Nanobody mutations against a PqqD family chaperone

The target was a lasso peptide biosynthesis PqqD family chaperone: MLKPSPHVVLTKSQDAAVLLDKRSGSYYRLNPLAVAVYEGLAAGTSQEAVVEELQARFPDARERIEGDVARLIASLRSARLLADA

The starting nanobody, numbered sequentially along its chain: DVQLVESGGGSVQAGGSLRLSCAASGRTSSIFAMAWFRQAPGKEREFVVAILRDIGDASYADSVKGRFTISVDNAKDTVYLQMNSLKPEDTAVYYCAAVSFDDGDDFSYKYWGLGTQVTVSS

All structures and binding outcomes here were computed, and none was tested by experiment.

The first mutant combined A33->M in CDR1, A50->W in CDR2 and D105->Y in CDR3. Both alanines had rested against target Y27, while D105 only grazed target R29. It ranked lower than the starting design, which remained the reference. No reliable pose emerged. Larger side chains may have crowded Y27, but the blame could not be assigned to any one mutation.

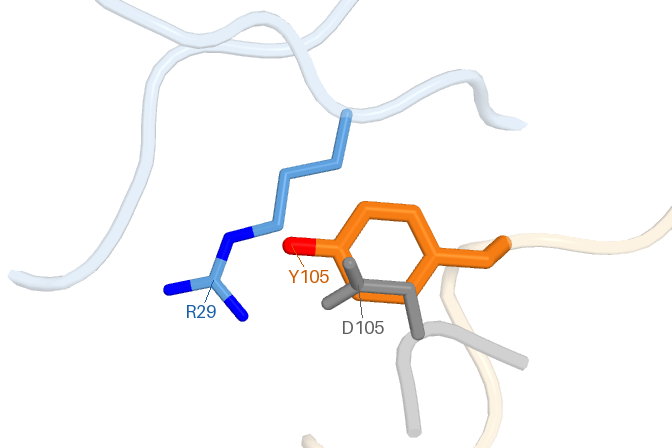
D105->Y overlaid on the reference pose near target R29, with the old side chain gray, the new one orange and target residues blue. The close-ups each come from a single predicted structure, whose polar contacts are dashed; the description keeps to bonds found in a majority of the models.

V99->I altered a CDR3 valine that only just reached target Y27. This was predicted to boost binding, and the mutant became the reference. I99 packed against the tyrosine, so the extra methyl group probably closed a small gap beside the ring. That apparently outweighed the loss of a hydrogen bond from binder D54 to the backbone of target Q14.

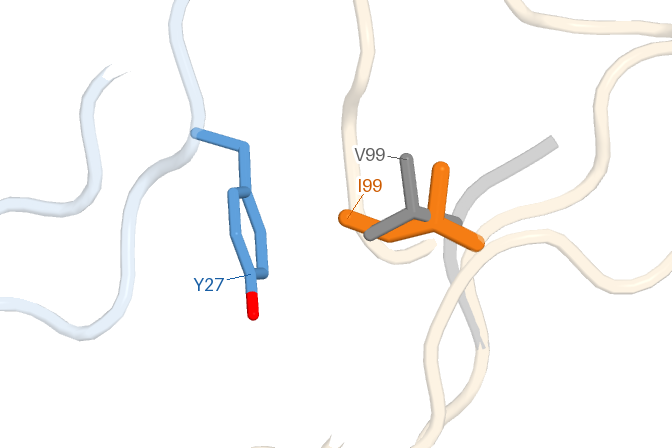
V99->I beside target Y27.

Next came D106->W, at a CDR3 aspartate with no consistent target contact. The mutant ranked far lower and could not be placed with confidence. The loop, as it sat in this reference, may have had no way to accommodate a large indole.

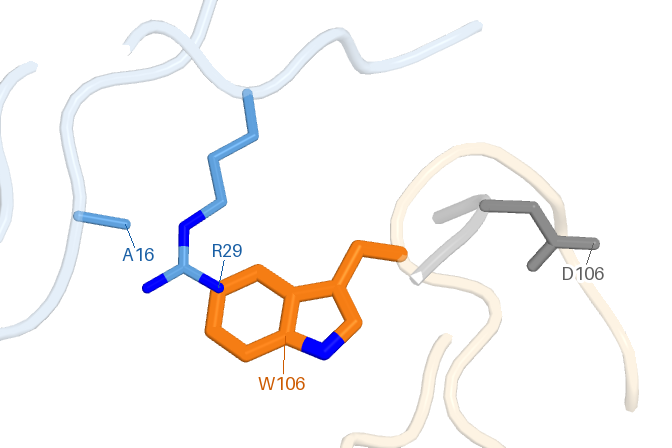
D106->W overlaid on the reference pose, with target A16 and R29.

L52->I was then paired with D106->W. In CDR2, L52 had lain against target T11 and Y27, whereas D106 had no steady partner. Predicted binding diminished sharply, again without a dependable pose. Since the tryptophan alone had done the same, little could be learned about the isoleucine.

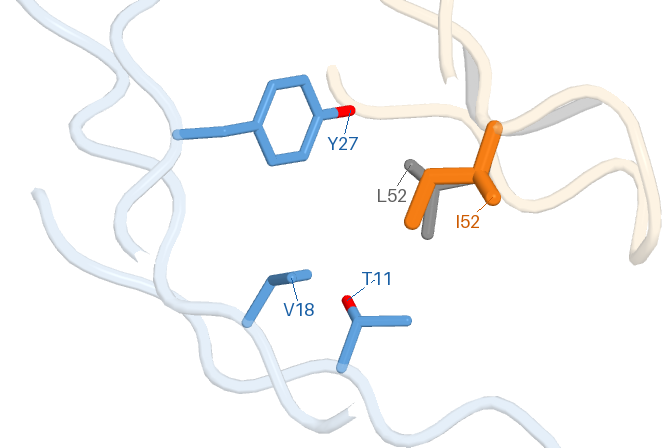
L52->I among target T11, V18 and Y27.

Another mutant added D57->T to L52->I and D106->W, replacing a CDR2 aspartate that touched and hydrogen-bonded to target T11. It too ranked far below the reference. Its placement was uncertain, and the tryptophan remained the common suspect.

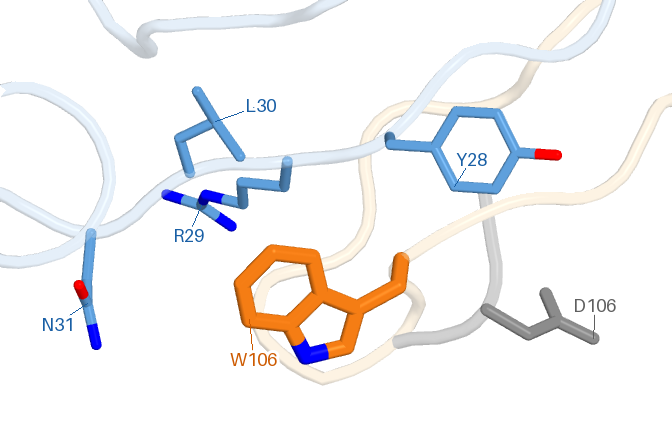
D106->W overlaid on the reference pose, with target Y28, R29, L30 and N31.

L52->I was also tried with two CDR3 mutations, F107->R and Y109->K. L52 had contacted target T11 and Y27, F107 had covered target V18, Y27 and R29, and Y109 had packed on target G25 and bonded to its backbone. The combination was predicted to boost binding greatly and became the reference. I52 kept the leucine's partners, R107 lay against target Y28, and K109 had no lasting contact. In the framework, F37 gained target S24 and G25, F47 lost S24, and Y60 formed a backbone hydrogen bond to target K22. Removing two aromatics may have let CDR3 settle differently along the target strand, though no mutation could be credited individually.

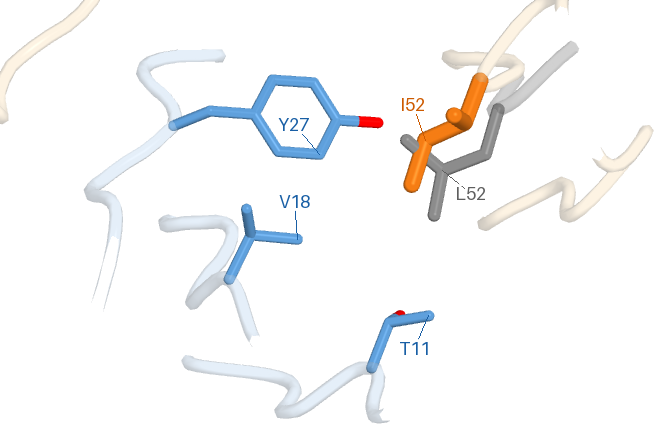
L52->I with target T11, V18 and Y27.

The following mutant carried A50->V, I51->V and I99->M. A50 and I99 had both pressed on target Y27, which I51 merely brushed. It ranked much lower, and the pose shifted. V50 contacted target L20 instead, M99 touched L20 and Y27, and V51 had no regular contact. Binder F32 and I52 found new partners, but A33 lost Y27 and F37 lost target S24 and G25. Reshaping the side chains around the tyrosine probably displaced the binder.

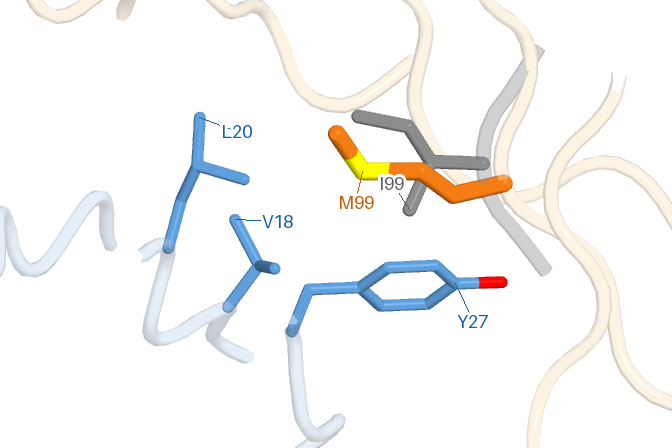
I99->M with target V18, L20 and Y27, the old binder overlaid on the new pose.

F101->W and S108->M changed CDR3 together. F101 had packed against target Y27 and R29, while S108 touched Y27 and bonded to its backbone through both main chain and side chain. A large drop in binding was predicted. W101 exchanged its packing for a backbone hydrogen bond to R29. M108 kept the main-chain pairing and touched both residues, but had no hydroxyl for the side-chain bond. Binder K110 also lost its bond to the backbone of target S24. The added bulk seemed a poor substitute for these close fits.

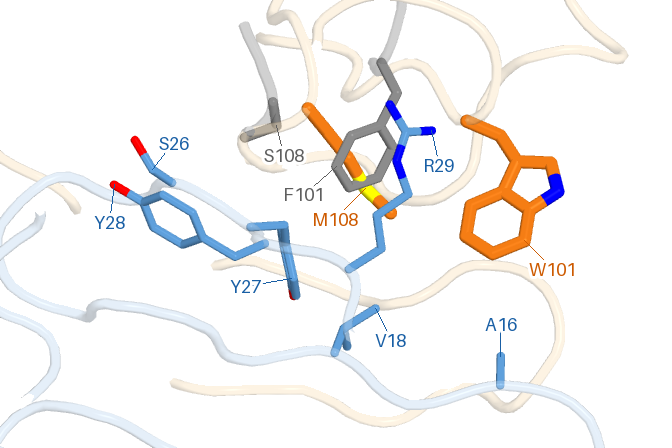
F101->W and S108->M near target V18, Y27, Y28 and R29.

I51->T, S59->T and D106->Q came next. I51 had skimmed target Y27, and S59, also in CDR2, had skimmed target V9, L20 and K22. In this reference D106 packed on target R29 and paired with its backbone. The mutant ranked lower. T51 remained peripheral, T59 packed on L20 and K22, and binder R107 gained a hydrogen bond to target Y28. Q106 kept the pairing and added a bond to the R29 backbone, but lost the packing. Removing a negative charge near arginine may have cost something, although the contacts gave no clear explanation.

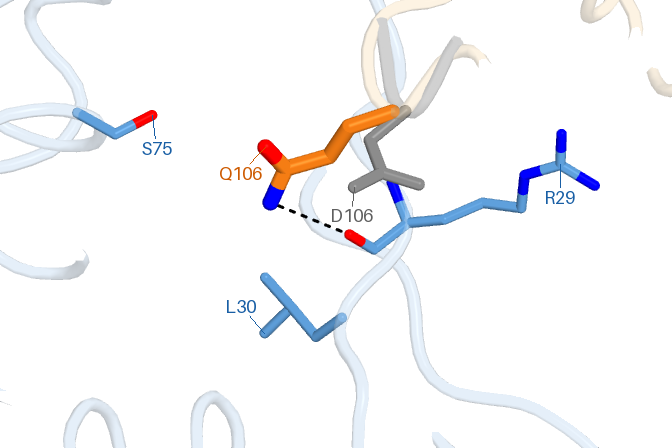
D106->Q with target R29, L30 and S75.

F32->E and I99->E were combined with D106->Q. F32 in CDR1 had covered target V18 and Y27, I99 had adjoined Y27, and D106 had paired with target R29. Predicted binding fell steeply, and no trustworthy pose was found. Burying carboxylates against a valine and an aromatic ring would be costly, which made the glutamates plausible causes.

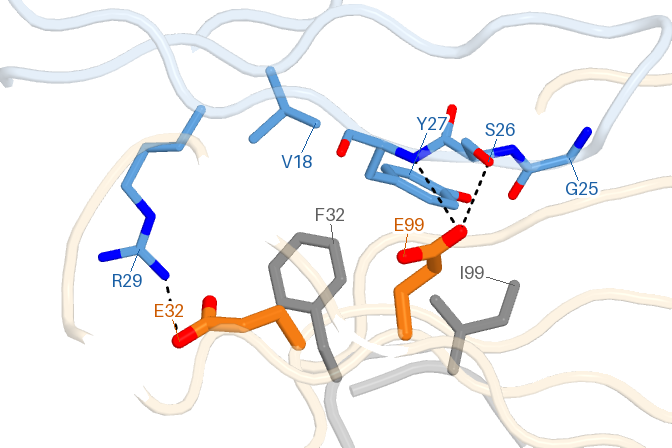
F32->E and I99->E around target V18, Y27 and R29.

K110->Q replaced a CDR3 lysine that lay across target G25 and hydrogen-bonded to target S26 and the backbone of S24. This was predicted to diminish binding. Q110 bonded to the backbones of S24 and G25, but lost the G25 packing and the S26 bond. Lysine's longer reach and charged tip probably suited this turn better than an amide.

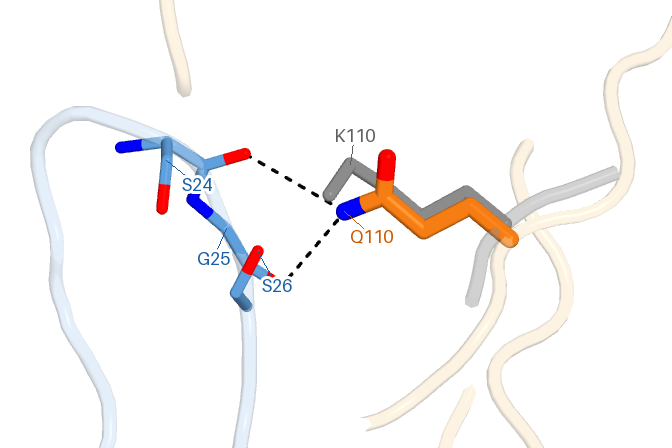
K110->Q beside target S24, G25 and S26.

With F101->N and S108->T, the mutations fell on the ring contacting target Y27 and R29 and the serine bonded to the Y27 backbone. The result ranked far lower, with no convincing pose. Asparagine offered little nonpolar surface, and threonine's extra methyl may have hindered the close approach of the backbones.

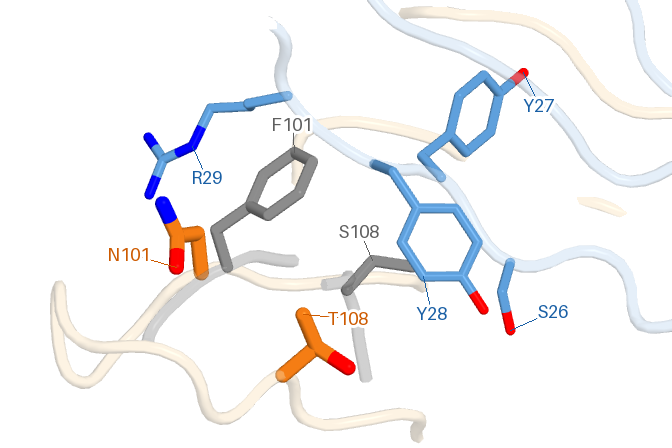
F101->N and S108->T overlaid on the reference pose, with target S26, Y27, Y28 and R29.

A50->R, F101->Y and S108->Q changed three residues that all touched target Y27, with F101 also reaching target R29. Binding was predicted to diminish greatly. The complex could not be modelled reliably, perhaps because every replacement added size and polarity around the same tyrosine.

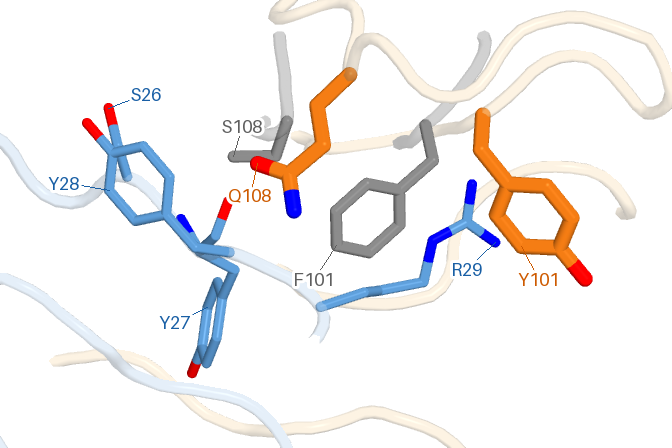
F101->Y and S108->Q overlaid on the reference pose, with target S26, Y27, Y28 and R29.

S59->M and F101->Q altered a serine at the fringe of target V9, L20 and K22, and the phenylalanine against target Y27 and R29. This pair ranked well below the reference and left the pose unresolved. Loss of the ring was a likely factor, though the methionine was never tested separately.

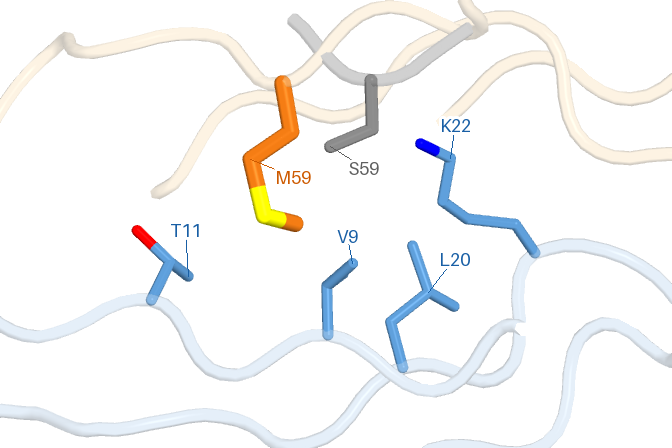
S59->M near target V9, T11, L20 and K22.

F101->L was tried alongside D106->Q, where both original residues had contacted target R29 and F101 had also touched target Y27. Predicted binding was much weaker, without a credible pose. D106->Q had appeared earlier in a mutant that kept its pose, hinting that leucine, although hydrophobic, could not stand in for the flat phenyl ring.

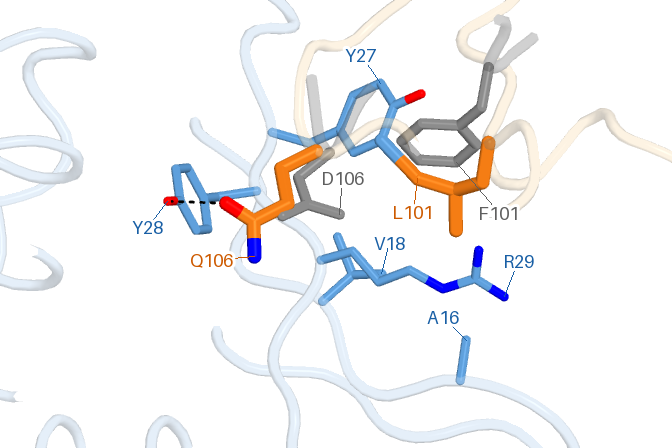
F101->L and D106->Q near target V18, Y27, Y28 and R29.

F32->V and K110->N shortened the residue covering target V18 and Y27 and the one spanning target S24 to S26. The mutant ranked far lower, and its binding mode was uncertain. Both side chains may have been too short to reach their former partners.

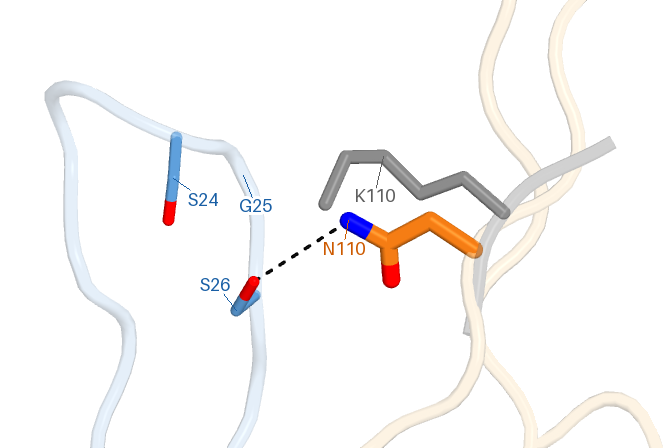
K110->N with target S24, G25 and S26.

D57->A was combined with D106->W. D57 had touched and hydrogen-bonded to target T11, and D106 had packed on target R29 while pairing with its backbone. This mutant ranked higher and became the reference. A57 retained only a faint contact with T11. W106 kept the backbone pairing and nestled among target Y28, L30, L81 and the helical residues S75, L76 and A79, while binder D102 gained a backbone hydrogen bond to R29. The indole appeared to fill a largely hydrophobic pocket between strand and helix. Its different fate here may have reflected the earlier mutations at 107 and 109, after which residue 106 sat against the strand, although a contribution from D57->A could not be excluded.

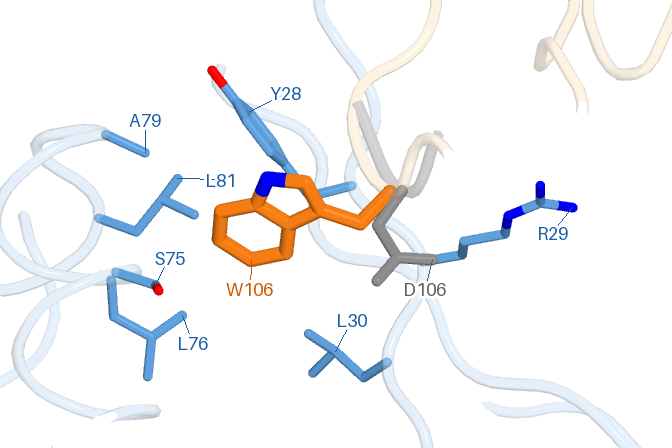
D106->W among target Y28, R29, L30, S75, L76, A79 and L81.

F32->I and D103->E changed the ring on target V18 and Y27 and a CDR3 aspartate that scarcely met target R29. The pair was predicted to diminish binding markedly. I32 lost V18 and only grazed Y27, while E103 stayed marginal. Binder F101 picked up V18, apparently without compensating. The lost aromatic packing at 32 was the likelier cause.

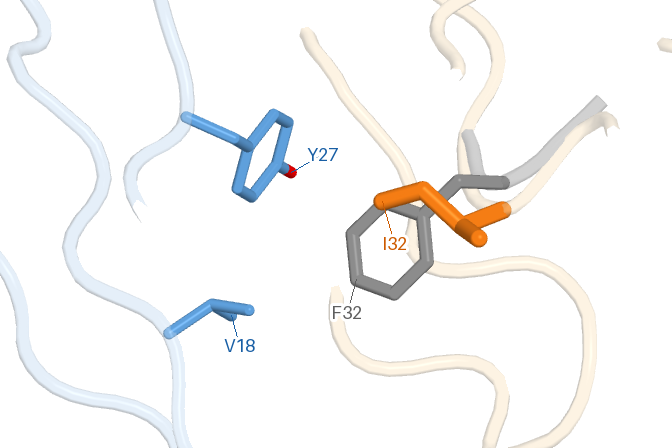
F32->I beside target V18 and Y27.

A50->Y and F101->M replaced the alanine against target Y27 and the phenylalanine now touching target Y27, Y28 and R29. The mutant ranked much lower and yielded no reliable pose. Crowding at 50 and loss of the ring at 101 were both plausible reasons.

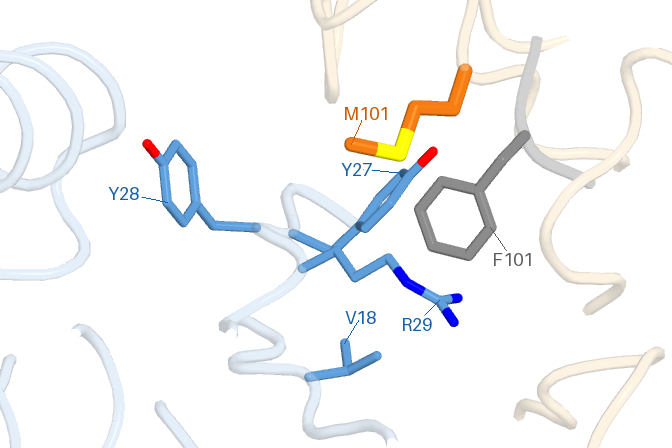
F101->M with target V18, Y27, Y28 and R29.

The best design carried L52->I, D57->A, V99->I, D106->W, F107->R and Y109->K. It ranked far higher than the start and had a confidently predicted interface.

Its sequence was: DVQLVESGGGSVQAGGSLRLSCAASGRTSSIFAMAWFRQAPGKEREFVVAIIRDIGAASYADSVKGRFTISVDNAKDTVYLQMNSLKPEDTAVYYCAAISFDDGDWRSKKYWGLGTQVTVSS

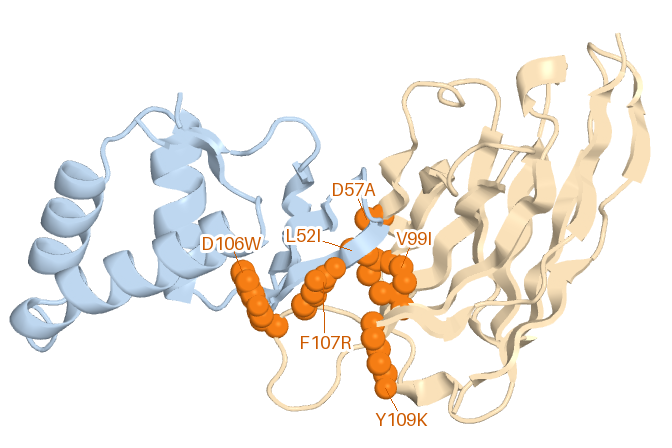
The final complex, with the target pale blue, the binder pale orange and the side chains that differ from the start as orange spheres.

The predictions favored a close, mostly nonpolar fit around target Y27, built from phenylalanines at binder 32 and 101, alanines at 33 and 50, and isoleucines at 52 and 99. They also favored CDR3 running along the target strand, with a small serine at 108 bonding to the Y27 backbone and residue 106 pairing with R29. Tryptophan at 106 suited the pocket beside the target helix, but ranked higher only with R107, K109 and A57 present. At the target's K22 to S26 turn, the preferred arrangement had a long lysine at 110, framework F37 and F47 for packing, and a salt bridge from binder D62 to target K22.

The predictions argued against shortening K110, enlarging A50 or S108, replacing F32 or F101, and putting charge into the nonpolar cluster around target Y27. Of these warnings, only the one for K110 rested on a single mutation; the others were inferred from mutants with several changes.